# Nanobody interface review: a PemK/MazF family toxin

The target was a type II toxin-antitoxin system PemK/MazF family toxin from Carnobacterium maltaromaticum.

Target sequence: MYKSKQGDILFINLNPTKGYEQSGIRPVVVVSNDVYNSFSPIRIIAPITNTNREFPLNVKLPDSIKTTGTVICQHIRAVDTEQREATFKEKLPAETLEKILAIVPNLF

Starting nanobody, numbered sequentially along the chain: QVQLQESGGGLVQAGGSLRLSCAASGRTSSIVLVAWFRQTPGKEREFVAAIEKILGEKLYADSVKGRLTISRGNAKNTVSLQMNVLKPDDTAVYYCAAITGWRSTEFGYWGQGTQVTVSS

A model of the two together, with the target as the first chain:
Amino acid sequence: MYKSKQGDILFINLNPTKGYEQSGIRPVVVVSNDVYNSFSPIRIIAPITNTNREFPLNVKLPDSIKTTGTVICQHIRAVDTEQREATFKEKLPAETLEKILAIVPNLF
Amino acid sequence: QVQLQESGGGLVQAGGSLRLSCAASGRTSSIVLVAWFRQTPGKEREFVAAIEKILGEKLYADSVKGRLTISRGNAKNTVSLQMNVLKPDDTAVYYCAAITGWRSTEFGYWGQGTQVTVSS
Repeated sequence: MYKSKQGDILFINLNPTKGYEQSGIRPVVVVSNDVYNSFSPIRIIAPITNTNREFPLNVKLPDSIKTTGTVICQHIRAVDTEQREATFKEKLPAETLEKILAIVPNLF
Repeated sequence: QVQLQESGGGLVQAGGSLRLSCAASGRTSSIVLVAWFRQTPGKEREFVAAIEKILGEKLYADSVKGRLTISRGNAKNTVSLQMNVLKPDDTAVYYCAAITGWRSTEFGYWGQGTQVTVSS
């Protein structure tokens, strides 16, 4: 249950409040610190989307991995990865993770 | 370099309340997580509660859930632990600790601790 770590790309079941949103499994990146991650299944995540536009605060995923799209650093949120049935997909390359971590502290 | 200082400890009767405060100074912008730990003599430090910088998300040990509340303090760079319905088992030295930097794997900064004593 406490298996996901900083830099993991997960598939996670989004909460379809009122049923208007797509109910499928979505890719996200775990951005929360691994000490924080060790206390519970709660993760701070950034969503990945294919409806990308080039913005300074977004990080495009490299072509070298299976997941495609762009990490939306402005839309981070906390989720219970156990309750939302998160599954591991792959680990983000270190270079990409560093770009995300450089942006996230500056958003708040 | 970050310095942490706890305050607000003391003697209280069972069922009572205390509010602990952790004041951070130095390079506080690098803090990403603040946590409270407690320790009784002869035992290892026990995680109590944590609050993270970005969203203010809170985590609690099961042993304190519903009785203790971590929050940001009113003063800049402070974190509070509101302790309600205190029990003799809550008697301990309470430590504030911080993680700096998003990739750190351990709490690198600790306060000196503040004693909480709950009498029956």

All structures and binding effects described here were predicted from computer models, not measured.

## CDR2 and CDR3 at the target's helices

The first mutant combined E57W, L59F and R103S. In CDR2, Glu57 had rested on target Ala78 and Leu59 on target Tyr36 and Phe39, while CDR3's Arg103 had formed a salt bridge with target Glu98. Predicted binding was weaker than for the starting design, and no reliable pose emerged. Added bulk or the missing positive charge could have been responsible.

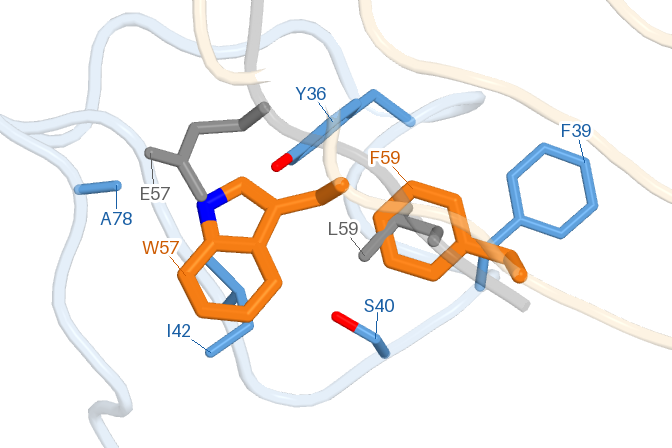
L59F and E57W near target Tyr36, Phe39 and Ala78, with old side chains in gray, new ones in orange and target residues in blue. Dashes in these pictures mark polar contacts in a single prediction; the discussion ignores those that don't recur across predictions.

I54V, I99L and F107R came next. Binder Ile54 had touched target Ile76, Val104 and Phe108; Ile99 and Phe107 had both met target Val35, with Phe107 also reaching Phe39. The mutant came out behind in the prediction and could not be placed with confidence. Arginine seemed ill suited to a hydrophobic patch, though it was not tested alone.

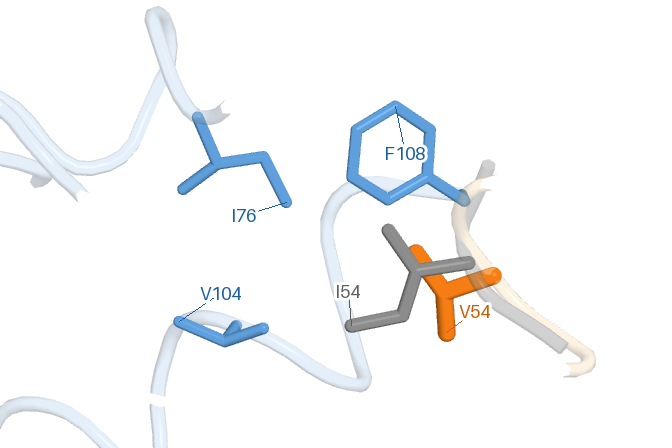
I54V with target Ile76, Val104 and Phe108, the mutant laid onto the earlier design's pose.

Another mutant paired I99L with G101V in CDR3, where Ile99 lay against target Val35 and Gly101 grazed target Asn33. It was a poorer predicted binder, with an uncertain pose. Either replacement might have disturbed the loop, since valine restricts a backbone that glycine leaves flexible.

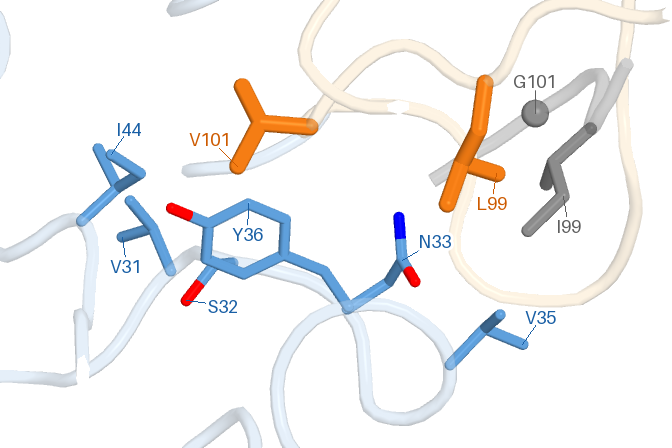
I99L and G101V near target Asn33, Val35 and Tyr36.

E57H alone changed the CDR2 glutamate beside target Ala78. The mutant was expected to be a weaker binder. Its position on the target was unresolved, so no contacts could explain why.

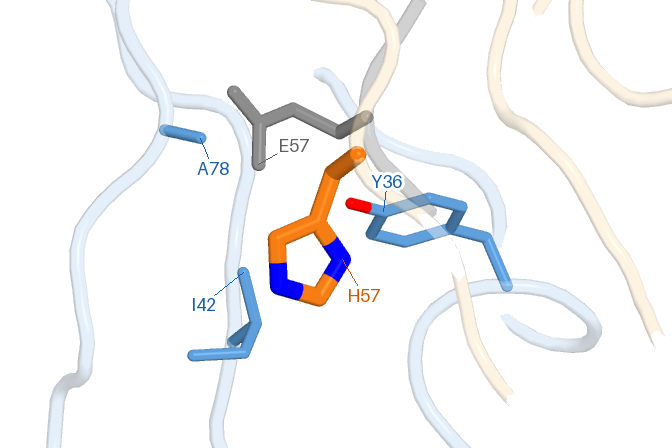
E57H with target Tyr36, Ile42 and Ala78.

I99V removed one carbon from the CDR3 side chain on target Val35. Predicted binding was much stronger, and this mutant became the current lead. Val99 kept that contact, while binder Lys53 reached target Pro105, binder Asn77 reached target Phe108, and binder Arg72 hydrogen-bonded to the backbone of target Leu107. The smaller side chain probably let the nanobody settle differently against the target's C-terminal end.

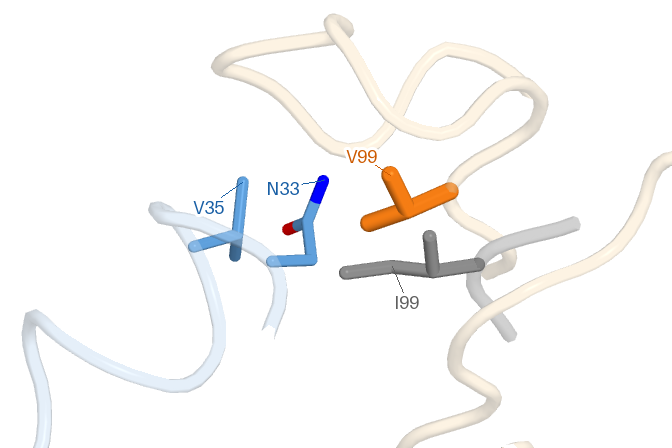
I99V with target Asn33 and Val35.

## CDR1 and the target's C-terminus

T28I replaced a CDR1 threonine that only brushed target Phe108. The mutant came out ahead in the prediction and was carried forward. Ile28 packed against the phenyl ring, and binder Lys53 gained target Val104. A nonpolar side chain plausibly suited this aromatic neighbor better than a hydroxyl did.

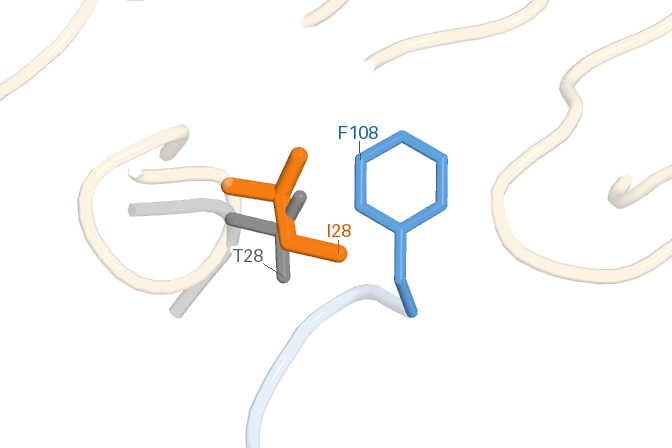
T28I with target Phe108.

V32M lengthened the CDR1 residue lying on target Asn33. This was a far poorer predicted binder than the current lead. Met32 found no consistent partner, and binder Ala24, Ile28 and Ile31 all left target Phe108, although binder Ile54 picked it up. In this arrangement, methionine apparently displaced CDR1.

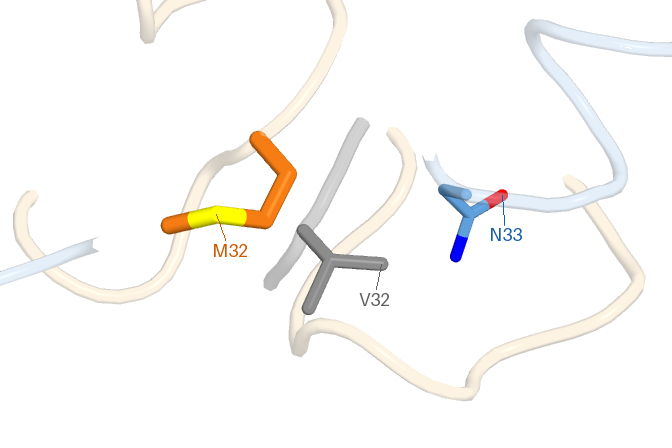
V32M with target Asn33.

I28M changed the binder side chain resting on target Phe108. Predicted binding was essentially unchanged, and the current lead kept Ile28. Met28 made only glancing contact with the ring, suggesting that nonpolar character mattered more here than close packing.

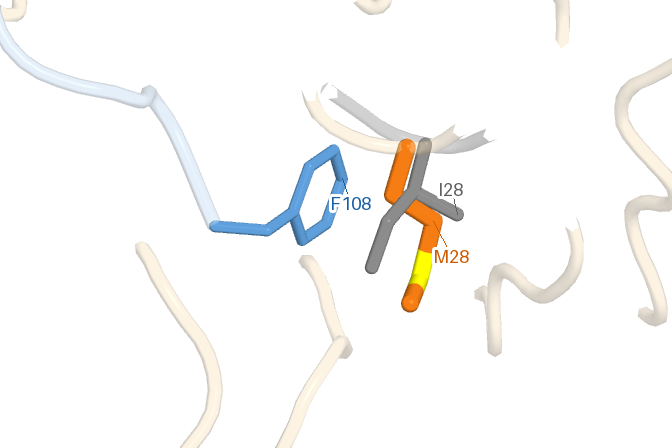
I28M with target Phe108.

With V34Y, a large aromatic replaced another CDR1 residue touching target Phe108. The prediction put the mutant behind. Tyr34 held no lasting target contact, and Phe108 traded binder Ala24, Ile28 and Ile31 for Ile54 and Leu55. There was probably too little room for a larger side chain.

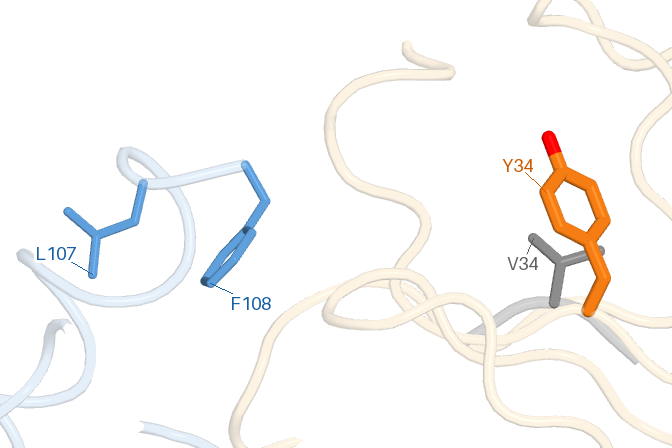
V34Y with target Leu107 and Phe108.

## CDR2 and the target's strands

L55F enlarged a CDR2 leucine that sat among target Ile44, Ile76, Arg77 and Ala78. The mutant was expected to bind more weakly. Phe55 kept the same partners and nearby CDR2 residues gained contacts, but CDR1 lost its packing on target Phe108. The ring may have tilted the nanobody without adding much itself.

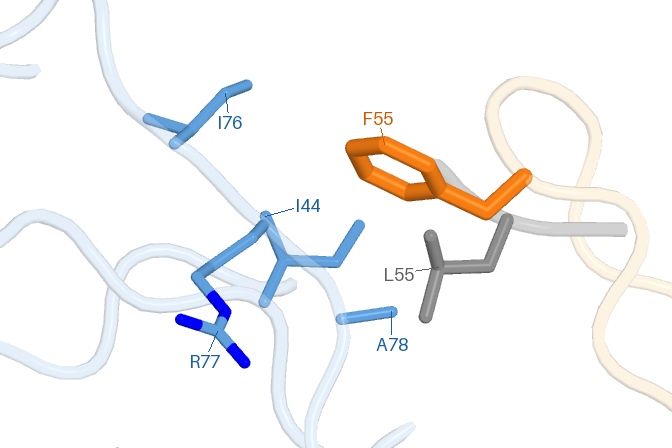
L55F with target Ile44, Ile76, Arg77 and Ala78, the old binder laid onto the new pose.

E57H was then tried with E106S. Binder Glu57 now lay against target Tyr36 and Ala78, and CDR3's Glu106 skimmed target Val35. The result was a better predicted binder, and both replacements joined the current lead. His57 hydrogen-bonded to Tyr36 and retained Ala78, Ser106 stayed peripheral, and binder Val34 loosened from target Phe108. The new bond or the removal of negative charge may have helped, but E57H alone had fallen behind in the starting design, so histidine could not take sole credit.

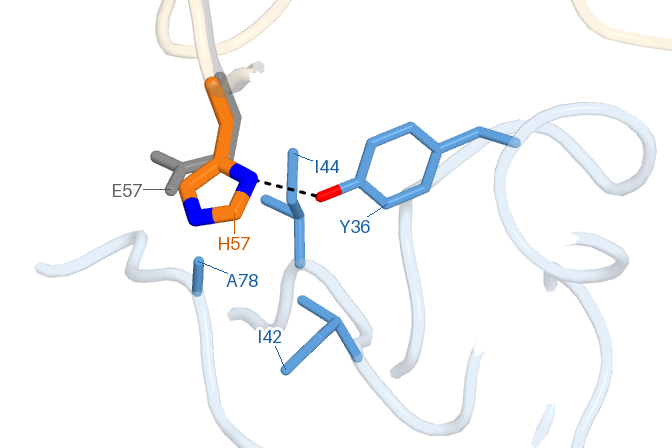
E57H with target Tyr36, Ile42, Ile44 and Ala78.

I54L moved the branch point of the CDR2 side chain contacting target Val31, Ile44 and Val104. Predicted binding was much weaker. Leu54 exchanged Val31 for target Ile76 and Pro105, binder Lys53 left Val104, and binder Ala24 and Ile28 left target Phe108. Because the two side chains are equal in size, shape was the likely cause.

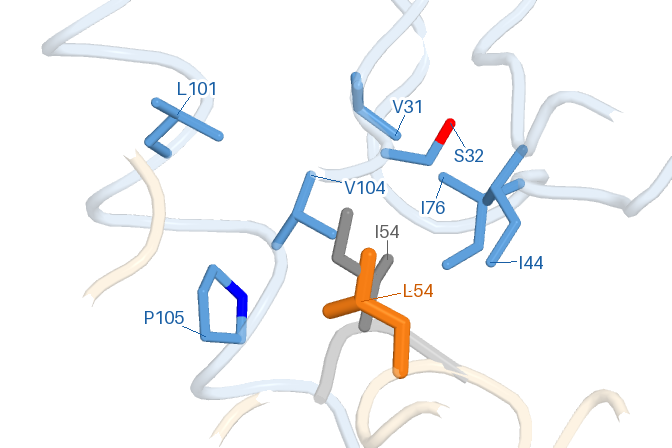
I54L near target Val31, Ile44, Ile76, Val104 and Pro105.

L33F and I54M changed a CDR1 leucine on target Val35 and Tyr36 along with the same CDR2 isoleucine. This mutant came out far behind in the prediction. Phe33 added target Asn33 and Phe39, and Met54 added target Ile76, but binder Val32 lost Asn33 and binder Ala24 and Ile28 lost target Phe108. Either replacement may have pushed its neighbors out of place.

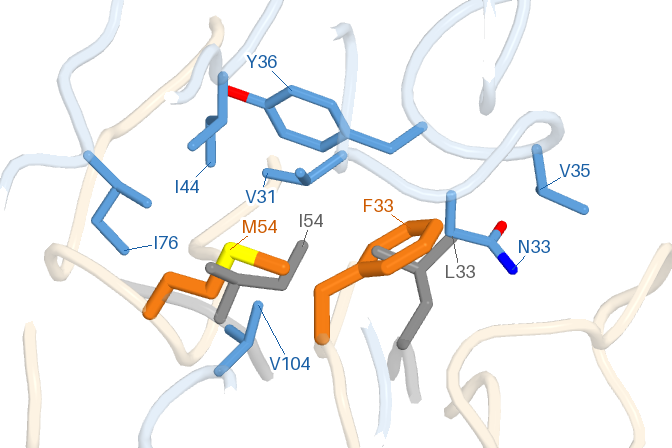
I54M and L33F near target Val31, Val35, Tyr36, Ile44 and Val104.

## Around target Asn33, Tyr36 and Phe39

V32L and L33Y enlarged adjacent CDR1 residues, Val32 on target Asn33 and Leu33 on target Val35 and Tyr36. The pair gave a much poorer predicted binder with no trustworthy pose. Crowding by an aromatic at position 33 would fit both this result and the L33F mutant, though neither isolated it.

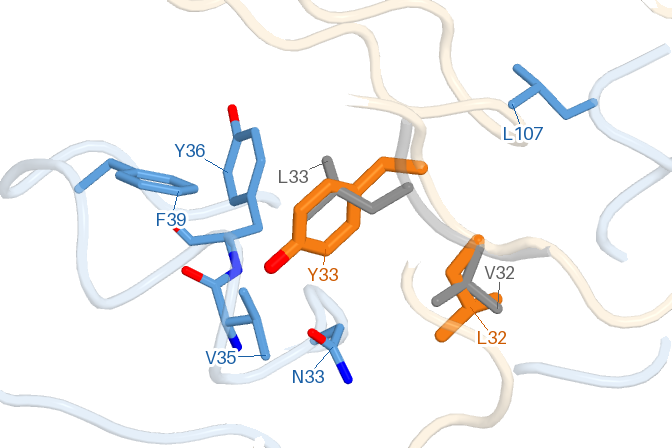
L33Y and V32L near target Asn33, Val35 and Tyr36, the mutant laid onto the earlier design's pose.

The next mutant carried I28T, I54L and H57E. Binder Ile28 had touched target Phe108, Ile54 had touched target Val31, Ile44 and Val104, and His57 had hydrogen-bonded to target Tyr36. It was expected to be a weaker binder than the current lead. Thr28 drifted off the target, Leu54 swapped Val31 for target Ile76, and Glu57 still met Tyr36 without the hydrogen bond. Each loss could have contributed.

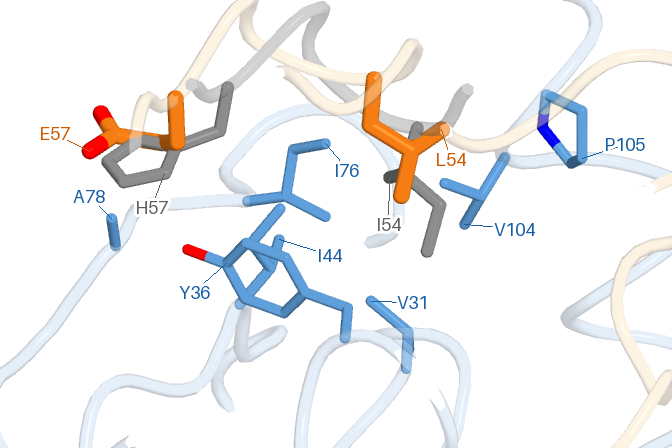
I54L and H57E near target Val31, Tyr36, Ile44, Ala78 and Val104.

V34I, H57Y and L59W added bulk to CDR1 and CDR2. Val34 had been at the fringe of target Leu107 and Phe108, His57 on target Tyr36 and Ala78, and Leu59 on target Tyr36, Phe39 and Ile42. Predicted binding was far weaker. Trp59 gained a hydrogen bond to target Ser40, but Tyr57 lost the one to Tyr36, Ile34 had no stable partner, and CDR1 withdrew from Phe108. Together, the larger side chains probably fitted poorly.

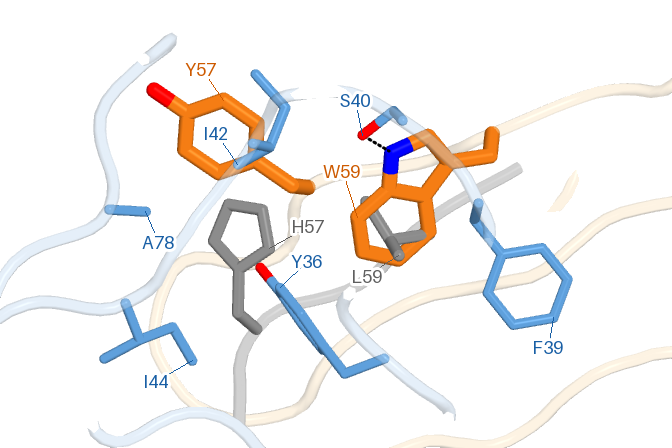
L59W and H57Y near target Tyr36, Phe39, Ser40, Ile42 and Ala78.

E52L, R103K and F107V were tested together. CDR2's Glu52 had lain against target Tyr36 and Ile44; in CDR3, Arg103 was by now only loosely near target Asn33 and Glu98, and Phe107 covered target Val35 and Phe39. The prediction placed the mutant far behind. Leu52 kept its partners and Lys103 formed a salt bridge with Glu98, but Val107 lost Phe39 and scarcely reached Val35. CDR1 also left target Phe108. The lost packing may have outweighed the ion pair.

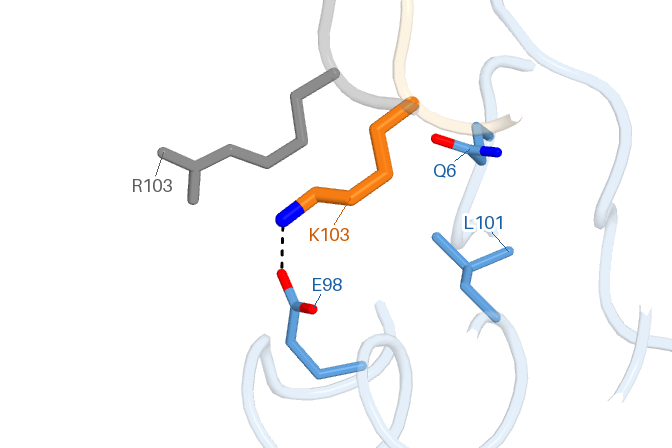
R103K with target Gln6, Glu98 and Leu101.

E52D and I54L altered the CDR2 residues beside target Ile44, of which Glu52 also met target Tyr36 and Ile54 met target Val31 and Val104. This was a far poorer predicted binder. Both positions kept their partners, so local contacts did not explain it. The losses at binder Ala24, Ile28 and Lys53 matched those from I54L alone, leaving aspartate's effect unclear.

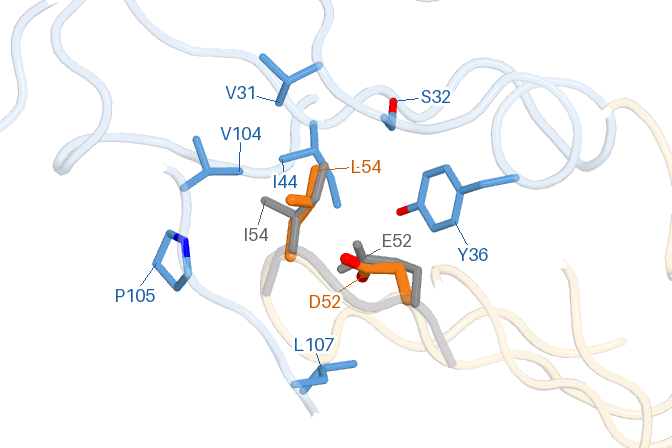
I54L and E52D near target Val31, Tyr36, Ile44 and Val104.

V32M, I54A and W102F spanned all three CDRs. Val32 had touched target Asn33, and Ile54 had touched target Val31, Ile44 and Val104. Trp102 had lain on target Leu101 and Val104, with its backbone hydrogen-bonded to Asn33. The mutant was expected to be a stronger binder and became the current lead.

The pose shifted. Phe102 settled among target Val31, Ser32, Ile44, Ile76, Val104 and Phe108, and its backbone bonded to target Gln6. Met32 reached target Ser32, Tyr36 and Ile44, Ala54 made only light contact, and binder Glu52 hydrogen-bonded to Tyr36. Shrinking position 54 plausibly vacated room for Phe102 and Met32, which would explain why methionine had fared differently alone. No replacement could be credited separately. Binder Ala24, Ile28 and Ile31 left Phe108 here too, so those contacts were dispensable in this pose.

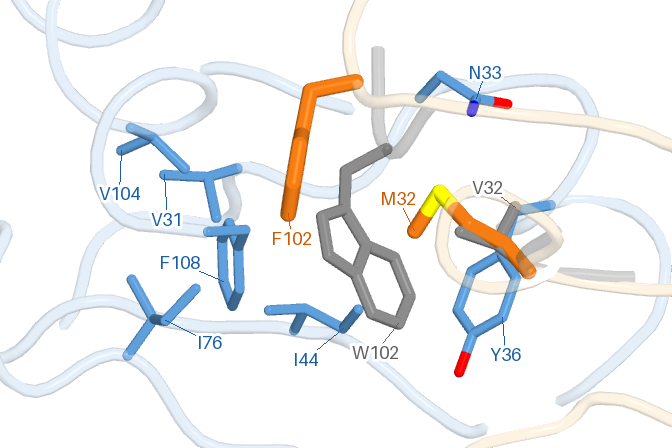
W102F and V32M near target Val31, Tyr36, Ile44, Ile76, Val104 and Phe108, the old binder laid onto the new pose.

## The interface as a whole

That mutant was the best design overall, carrying T28I, V32M, I54A, E57H, I99V, W102F and E106S. Its predicted binding was much stronger than the starting nanobody's, and its interface was modelled with confidence.

Final sequence: QVQLQESGGGLVQAGGSLRLSCAASGRISSIMLVAWFRQTPGKEREFVAAIEKALGHKLYADSVKGRLTISRGNAKNTVSLQMNVLKPDDTAVYYCAAVTGFRSTSFGYWGQGTQVTVSS

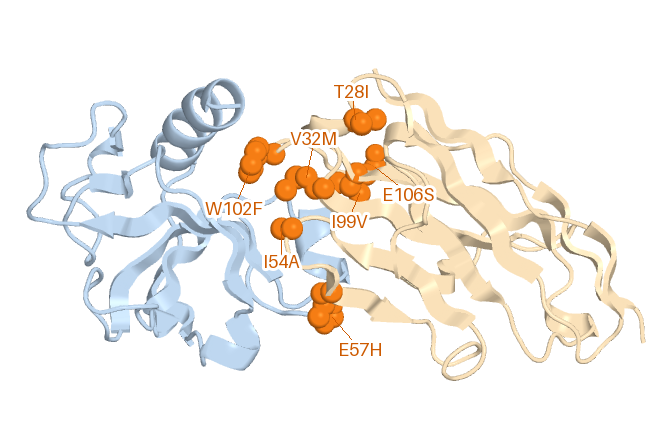
The final complex, with the target in pale blue, the binder in pale orange and side chains that differ from the start as orange spheres.

The predictions favored a binder that covered two mostly hydrophobic patches. One, formed by target Val31, Ile44, Ile76, Val104 and Phe108, took phenylalanine at binder position 102, in combination with alanine at 54 and methionine at 32. The other, the helix bearing target Val35, Tyr36 and Phe39, took a compact valine at binder position 99, leucines at 33 and 59, and phenylalanines at 47 and 107. Binder Leu55 and His57 covered the edge around target Ile42.

The favored polar contacts joined binder Glu52 to target Tyr36, binder Arg103 to target Glu98, and the CDR3 backbone to target Gln6 and Asn33. The predictions argued against leucine at binder position 54, tyrosine at 34, phenylalanine at 55, and methionine at 32 without accompanying changes. Aromatics at 33 or 59, and loss of Phe107, were also disfavored, though only in combinations. Overall, the predictions favored side chains that fitted together across the loops over added bulk at a single site.